Nanobody variants against a helical surface of TipA

The nanobody covers an alanine-rich, mostly helical surface of the bacterial transcriptional activator TipA, with serines among the alanines and arginines to one side. All structures and binding effects here are predictions, and no binder has been made or tested.

Target sequence: MTSTHYRIGALAQLAGVTVRALHHYDQVGLLVPSGRSARNYRLYTRDDLLRLQQILLGRELGMSLEDIRAMLDDPGFDHRRALLEQRRQLEARVEDTKRMINAIDAALGQLTTPGDIDMNPENLFDGFDPKPFEAEAKARWGDTTEYAEAARRTKRYDKAAWQQIHAEEAAIVSGLAALASAGTPPESAAARELAERHRLHIDRWYYPCSHTMHTRLAELYTADARFAAHFDKHGEGVATYVVAAIQHNAAQP

Starting nanobody: ELQLVESGGGLVQAGGSLTVSCAASGFLSYTDPVGWSRQAPGKERELVAMILIDGDAVYADTVEGRFTISRDNAKNTLYLQMNSLKPEDTAMYYCVAVLKVSSRGRYEFVAYWGQGTQVTVSG

The predicted pose of the binder on its target:
């Protein structure tokens, strides 16, 4: 078997990190090179590379360096179990990304055919299959100026715009779900602020969205189990919470 | 396991300032929503402030303009700077973190709470 050792510059390049980061990890004892050359240059082994991989994975998943050290140095640390848990967390991110891509694909398909329900924020940002809704949606929304306006606006959006639209919507929806999980009433100032951000998000990116229009949209979220399920995947009752927050926000003079 | 420990509470005169902090240990992502709630005697717990996944914050009307929430990811610590304190700000202040947990192919937001730190505003 080929014995491989890496100087710090080669390791930095291979791992996509700076030499300064590797020096820091050495200084704090997080990743200490297993050996030194005759000229006292740091030499890293394959085992050091595996440890660096765990450090980078932990950082990507939001762990502090201290928590990463505690995990790696725990006598009960099992590399296989750690990788399986990290894989599980990454699989969750993949499923989120797939849902966003599916929502984008649905929006792209609808840019060749005008459709107001397909321009609903739920369809554009959630990867659920919109096909069961198309006939009902066209009957309800097909003749609206909002349908035409959303189709016109979304035709021009490039990849960077869609990334911004998705990030804004994710922050709003996850914020509402977090408030619900923390037991914050939907009539609270924080919940109404997020409902207002949701209304303005639609207004900015899709069509003019009055409080009246916003409450009509919210009625769809609870009137159809398919829409409710997309919110409720973030926790039981999230769809009901979101609708209540929208209604309370609209009721403010 | 995630644990949240508040500190920095105490007695302060009306109009004064105080910073409370929350040290997190365990697995907490820098994008997990984190915040502060408070509970005055005989009243329901109310959200004071929360940092969202994009770094923006939301505040209760009763503290807007007076309180500032912030987060130090390097220290894994959440702060609440409280200025222009009023007697009605007297409460037990709780740190909260909301984690996104995947289960059976779906996500849940699950709230984790600290033990609390007492803030008493006199005068």
């Amino acid at each position: 078997m080929t014995s491989t050792h890496y100087r710090i510059g080669a390791l930095a390049q291979l791992a996509g990190v700076t030499v300064r980061a590797l020096h820091h990890y050495d200084q704090v004892g997080l990743l200490v090179p297993s050996g030194r050359s005759a000229r006292n240059y740091r030499l890293y082994t394959r085992d050091d590379l595996l440890r660096l991989q765990q450090i980078l994975l932990g950082r990507e998943l939001g762990m502090s360096l201290e928590d990463i050290r505690a995990m790696l140095d725990d006598p009960g640390f099992d590399h296989r179990r750690a990788l399986l848990e990290q894989r599980r967390q990454l699989e969750a991110r993949v499923e989120d990304t797939k849902r966003m891509i599916n929502a984008i694909d649905a929006a792209l398909g609808q840019l060749t055919t005008p459709g107001d329900i397909d321009m609903n924020p739920e369809n554009l940002f959630d990867g659920f299959d919109p096909k069961p809704f198309e006939a009902e949606a066209k009957a309800r929304w097909g003749d609206t100026t909002e349908y035409a306006e959303a189709a016109r606006r979304t035709k021009r959006y490039d990849k960077a715009a869609w990334q911004q639209i998705h990030a804004e919507e994710a922050a709003i929806v996850s914020g509402l779900a977090a408030l619900a999980s923390a037991g914050t009433p939907p009539e609270s100032a924080a919940a109404r602020e997020l409902a207002e951000r949701h209304r303005l998000h639609i207004d900015r990116w899709y069509y003019p969205c009055s409080h009246t229009m916003h409450t009509r949209l919210a009625e769809l979220y609870t009137a159809d189990a398919r829409f409710a399920a997309h919110f409720d995947k973030h926790g039981e009752g999230v769809a009901t919470y979101v609708v209540a927050a929208i209604q309370h926000n609209a009721a403010q003079p | 396991e995630l644990q949240l420990v508040e500190s920095g509470g105490g007695l302060v005169q009306a109009g004064g300032s105080l910073t409370v902090s929350c040290a997190a240990s365990g697995f907490l992502s820098y994008t997990d929503p984190v915040g502060w709630s408070r509970q005055a005697p005989g009243k329901e717990r109310e959200l004071v402030a929360m940092i969202l996944i994009d770094g923006d914050a939301v505040y209760a009307d009763t503290v807007e303009g007076r309180f500032t929430i912030s987060r130090d990811n390097a220290k894994n610590t959440l702060y609440l700077q409280m200025n222009s304190l009023k007697p009605e700000d007297t409460a037990m202040y709780y740190c909260v973190a909301v984690l996104k947990v995947s289960s059976r192919g779906r996500y849940e937001f699950v709230a984790y709470w600290g033990q609390g730190t007492q803030v008493t505003v006199s005068g």

Initially, the binder's CDR2 loop lies against target Ala171, Ala190, Leu194 and Arg197, while CDR3 covers target Ser174, Ala177, Ala178, Ser181 and His234 and reaches Ala92 and Asp96. Each variant is built on the template, the best design so far, and compared with it. All mutations are in the binder.

1. Tryptophan in place of Ser29 (CDR1), with methionine in place of Lys100 (CDR3), ranks far lower than the starting template. Ser29 has no steady contact, and Lys100 only grazes target Asp96. The variant cannot be placed reliably on TipA, which these sparse contacts do not explain.

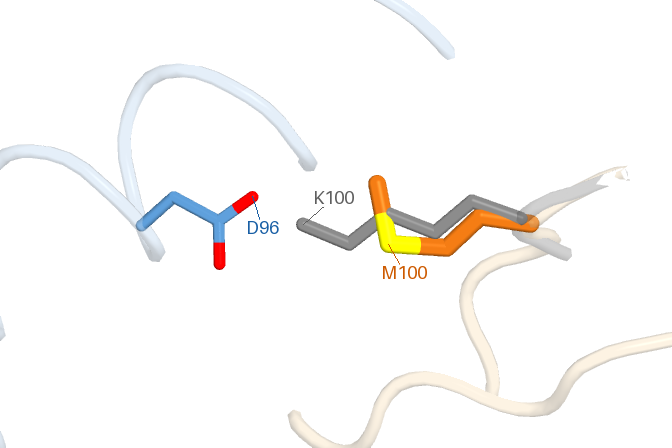
Methionine (orange) in place of Lys100 (gray), overlaid on the template's pose, with target Asp96 in blue. Each close-up shows one of several predicted models, with close polar atoms joined by dashes; only those that persist from model to model count as bonds in the text.

2. Arginine in place of Leu28 (CDR1) and isoleucine in place of Val98 (CDR3) are together expected to hurt greatly. Leu28 makes no lasting contact, whereas Val98 rests on target Ala178. No dependable pose emerges; the larger branched side chain may fit poorly against the helix, but either mutation could be responsible.

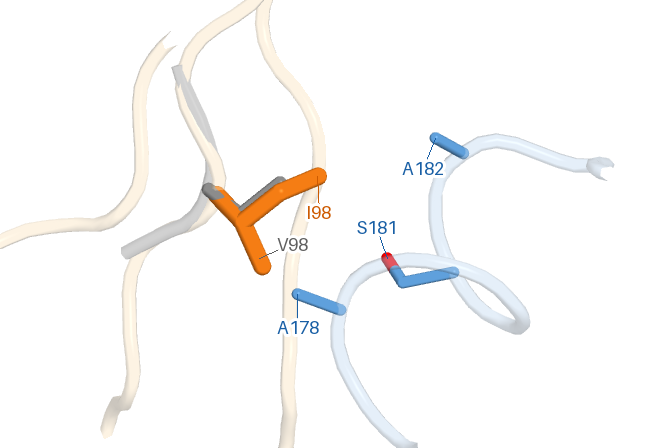
Isoleucine in place of Val98, overlaid on the template's pose, with target Ala178, Ser181 and Ala182.

3. With arginine in place of Val101 in CDR3, the variant outperforms the template in silico and replaces it. Neither side chain touches the target consistently, so the contacts leave this gain unexplained.

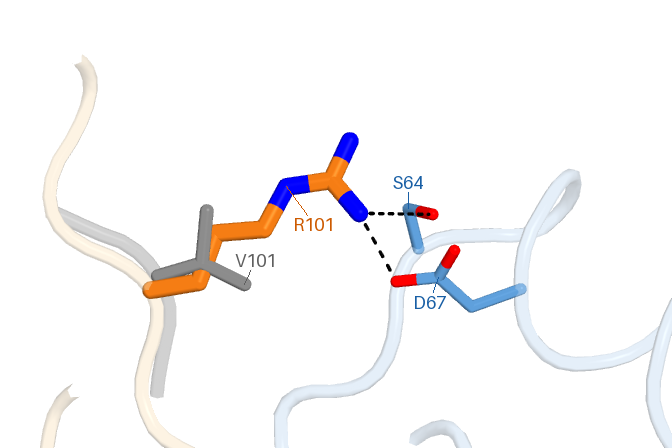
Arginine in place of Val101, with the earlier binder overlaid on the variant's pose and target Ser64 and Asp67 shown.

4. Threonine in place of Ala57 (CDR2), with tyrosine in place of Phe109 (CDR3), leaves the ranking about level, and the template stays. Position 57 loses its backbone hydrogen bond to target Arg197. Tyrosine preserves the ring's packing against target Ser174, Ala177 and His234 and the backbone hydrogen bond to target Ser181, suggesting that either ring fits here.

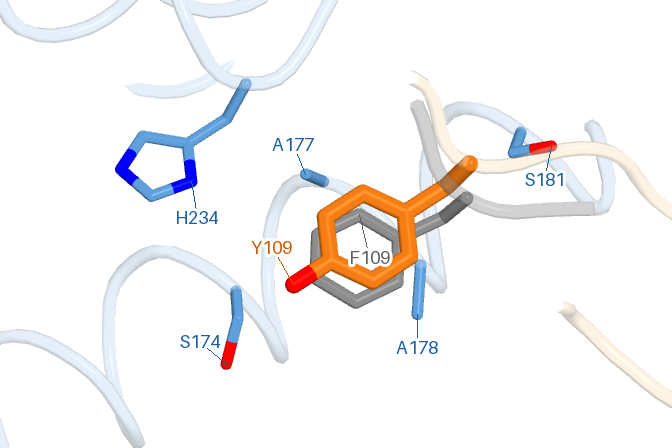
Tyrosine in place of Phe109, with target Ser174, Ala177, Ala178, Ser181 and His234.

5. Tyrosine in place of Lys100 and lysine in place of Phe109 give a far poorer predicted binder. In the template, Lys100 brushes target His234, while Phe109 lies against target Ser174, Ala177 and His234. The variant has no reliable pose. A flexible, charged chain is probably a poor substitute for a ring covering small residues, although the two mutations are not separated.

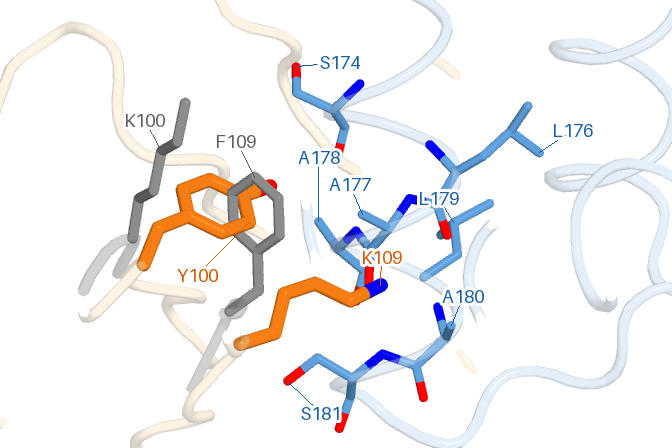
Lysine in place of Phe109 and tyrosine in place of Lys100, overlaid on the template's pose, with target residues including Ser174, Ala177 and Ser181.

6. Tryptophan in place of Val98, with tyrosine in place of Phe109, ranks higher and becomes the template. Valine touches only target Ala178; tryptophan covers target Ala178 and Ala182 and hydrogen-bonds to Ser181 and the Ala178 backbone. Tyr109 lies on target Ser174, Ala177 and Ala178. Binder Met50, Ile53 and Glu108 gain contacts, while Leu47, Val58 and Trp113 lose some. An indole, being broad and able to donate a hydrogen bond, plausibly suits this alanine and serine patch, but its contribution is not isolated.

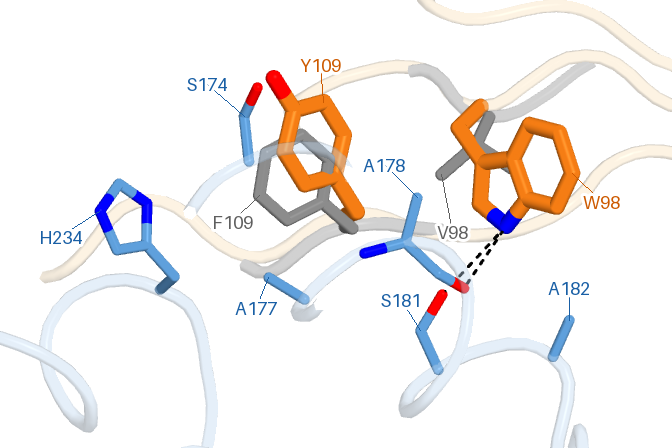
Tryptophan in place of Val98 and tyrosine in place of Phe109, with target Ser174, Ala177, Ala178, Ser181, Ala182 and His234.

7. Serine in place of Tyr30 (CDR1) and valine in place of Trp98 make little difference to the ranking and are not kept. Position 30 has no steady contact either way. Valine retains only the packing on target Ala178, but the pose shifts and binder Ala111 forms a backbone hydrogen bond to target Ser181. Such rearrangement, or the serine, may offset the missing indole.

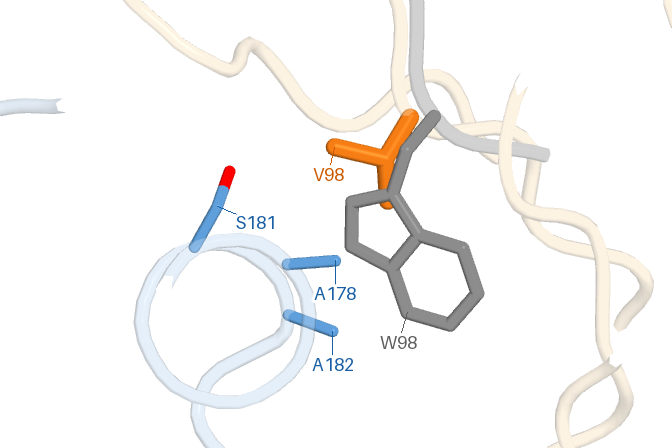
Valine in place of Trp98, with target Ala178, Ser181 and Ala182.

8. Phenylalanine in place of Ile53 in CDR2 underperforms by a wide margin in silico. Isoleucine fits against target Ala170, Ala171 and Ser174, whereas the variant finds no credible pose. These small residues probably bring the helix too close to leave room for a rigid ring.

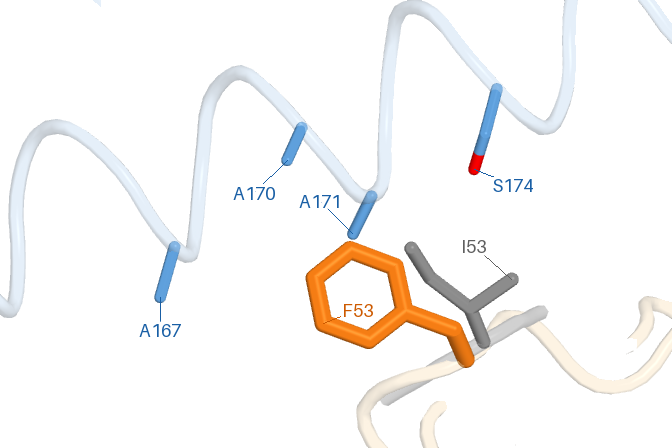
Phenylalanine in place of Ile53, with target Ala167, Ala170, Ala171 and Ser174.

9. Threonine in place of Ile53 ranks lower than the template. It only skims target Ala170, Ala171 and Ser174, the pose shifts, and binder Glu108 loses contact with target Gly235. Threonine is branched like isoleucine but shorter and polar, so this site appears to need enough nonpolar bulk to reach the helix.

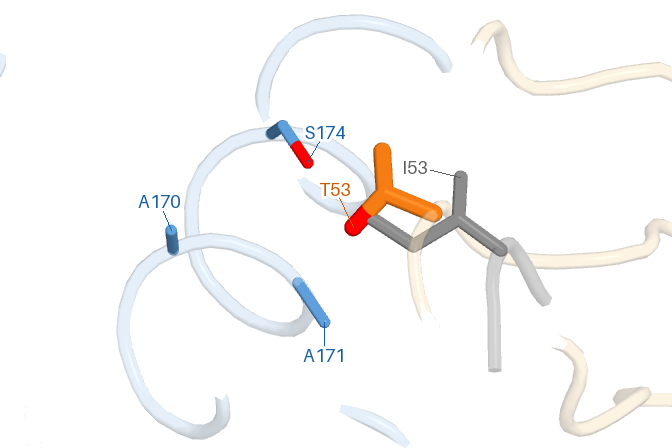
Threonine in place of Ile53, with target Ala170, Ala171 and Ser174.

10. Glycine in place of Arg104 and phenylalanine in place of Tyr109, both in CDR3, yield a much poorer predicted binder. Arg104 has no steady contact, and Tyr109 covers target Ser174, Ala177 and Ala178; the variant's placement is uncertain. Since phenylalanine fits in earlier templates, glycine may be loosening the loop, though the tyrosine hydroxyl could matter alongside Trp98.

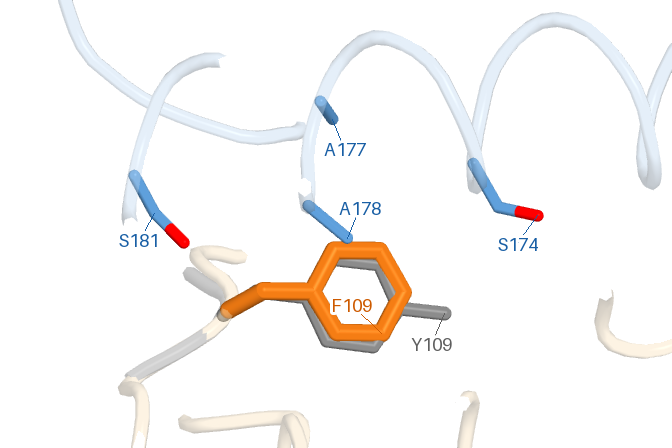
Phenylalanine in place of Tyr109, overlaid on the template's pose, with target Ser174, Ala177, Ala178 and Ser181.

11. Tyrosine in place of Arg106 in CDR3 is expected to hurt. Arginine lightly touches target Asp232, Lys233 and Glu236. Tyrosine settles against target Lys233, but the pose moves and binder Glu108 leaves target Gly235. A positive charge may suit this partly acidic edge better than added packing does.

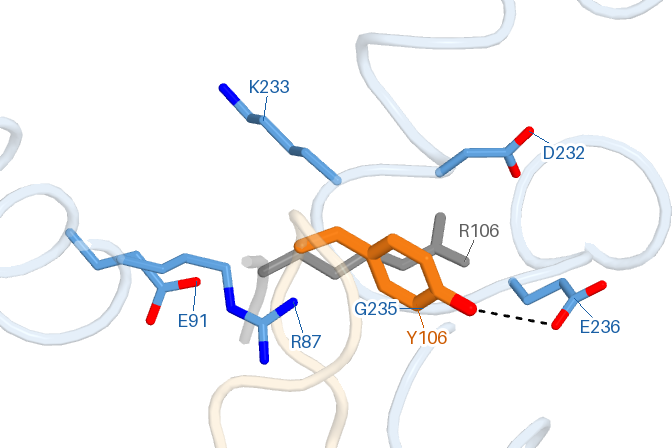
Tyrosine in place of Arg106, with target residues including Asp232, Lys233, Gly235 and Glu236.

12. Serine in place of Tyr30, with glutamine in place of Tyr107 (CDR3), is expected to help, and both mutations join the template. Position 30 still lacks steady contact, and glutamine, like tyrosine, only grazes target Lys233 and His234. The new contacts come from its neighbours: Arg106 hydrogen-bonds to the backbone of target Asp232, and Glu108 meets target His234. The slimmer glutamine may let the loop settle, but neither mutation is assessed alone.

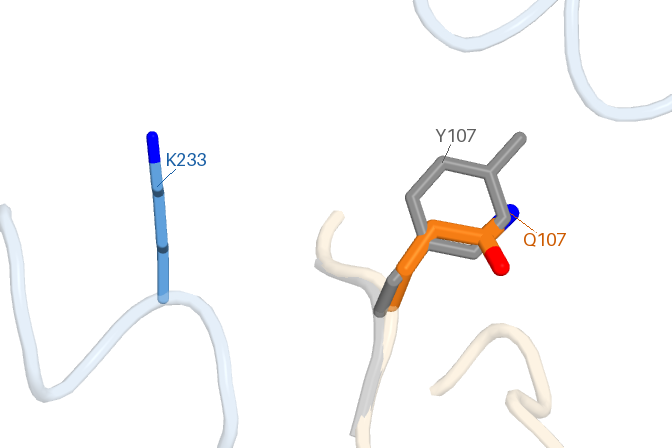
Glutamine in place of Tyr107, with the earlier binder overlaid on the variant's pose and target Lys233 shown.

13. The variant with valine in place of Tyr109 ranks far lower. The template's ring spans target Ser174, Ala177 and Ala178, and without it no trustworthy pose appears. Valine is nonpolar but probably too short to cover that stretch of helix.

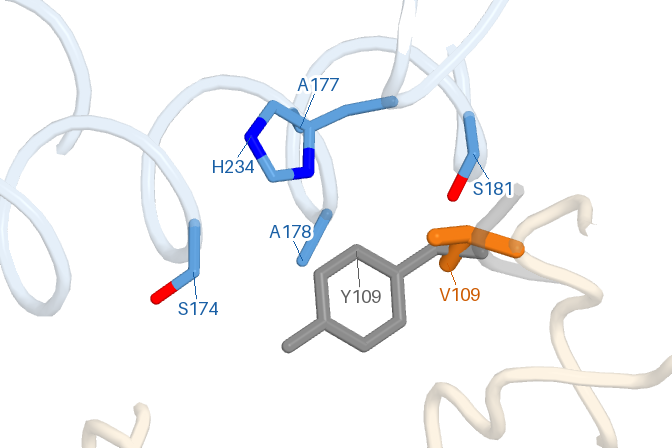
Valine in place of Tyr109, overlaid on the template's pose, with target Ser174, Ala177, Ala178, Ser181 and His234.

14. Valine in place of Trp98, with asparagine in place of Lys100, underperforms heavily in silico. Valine keeps contact with target Ala178 but loses the hydrogen bonds, and asparagine lacks lysine's light touch on target His234. Binder Met50, Ile53 and Arg106 lose contacts as Pro33, Leu47 and Val58 gain others. Valine is tolerated in variant 7, so suspicion falls on the loss of Lys100, although the backgrounds differ.

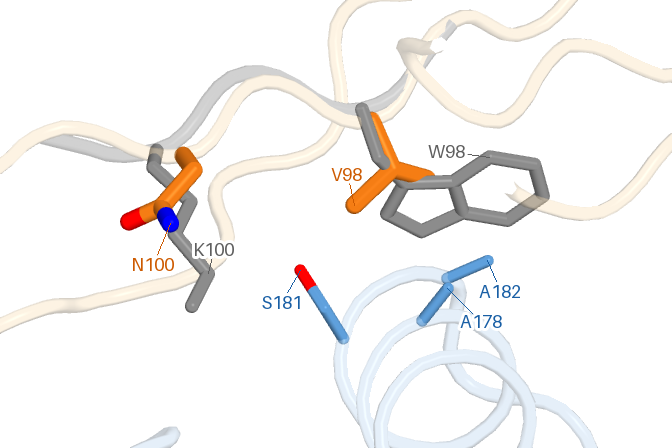
Valine in place of Trp98 and asparagine in place of Lys100, with the earlier binder overlaid on the variant's pose and target Ala178, Ser181 and Ala182 shown.

The best design is variant 12, which differs from the start by Ser30, Trp98, Arg101, Gln107 and Tyr109. It ranks far higher than the starting nanobody, and its interface is predicted with moderate confidence.

Final nanobody: ELQLVESGGGLVQAGGSLTVSCAASGFLSSTDPVGWSRQAPGKERELVAMILIDGDAVYADTVEGRFTISRDNAKNTLYLQMNSLKPEDTAMYYCVAWLKRSSRGRQEYVAYWGQGTQVTVSG

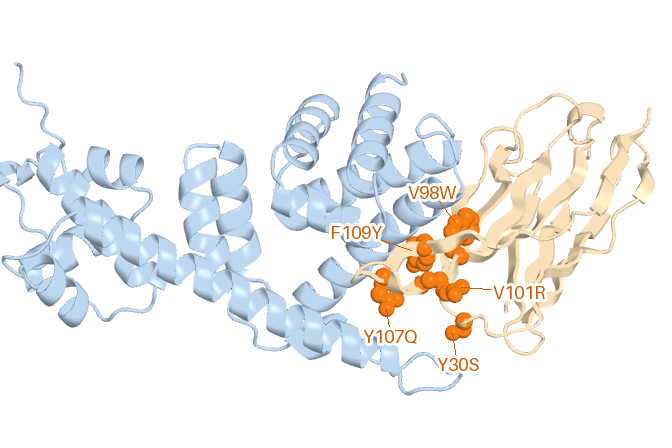
The final complex, with TipA in pale blue, the binder in pale orange and side chains that differ from the start as orange spheres.

The predictions favor broad, largely nonpolar side chains over the small helical residues from target Ala170 to Ala182. In the binder, this means an aromatic ring at 109 and a medium aliphatic chain, isoleucine, at 53. Tryptophan at 98 adds packing and hydrogen bonds, although valine there can rank similarly. Binder Leu47, Met50, Leu52 and Val58 extend the nonpolar contact across target Gly175, Leu179 and Leu194.

At the edges, the favored design uses polar contacts: binder Asp56 and Asp61 form salt bridges with target Arg197 and Arg192, respectively, and binder Arg106 reaches the backbone of target Asp232. Binder Arg101, and Ser30 paired with Gln107, are favored despite little direct contact.

The predictions disfavor phenylalanine or threonine at binder position 53, loss of the ring at 109, and tyrosine at 106. Keeping binder Lys100 and Arg104 also looks prudent, since every variant replacing either ranks far lower, though always in the company of a second mutation.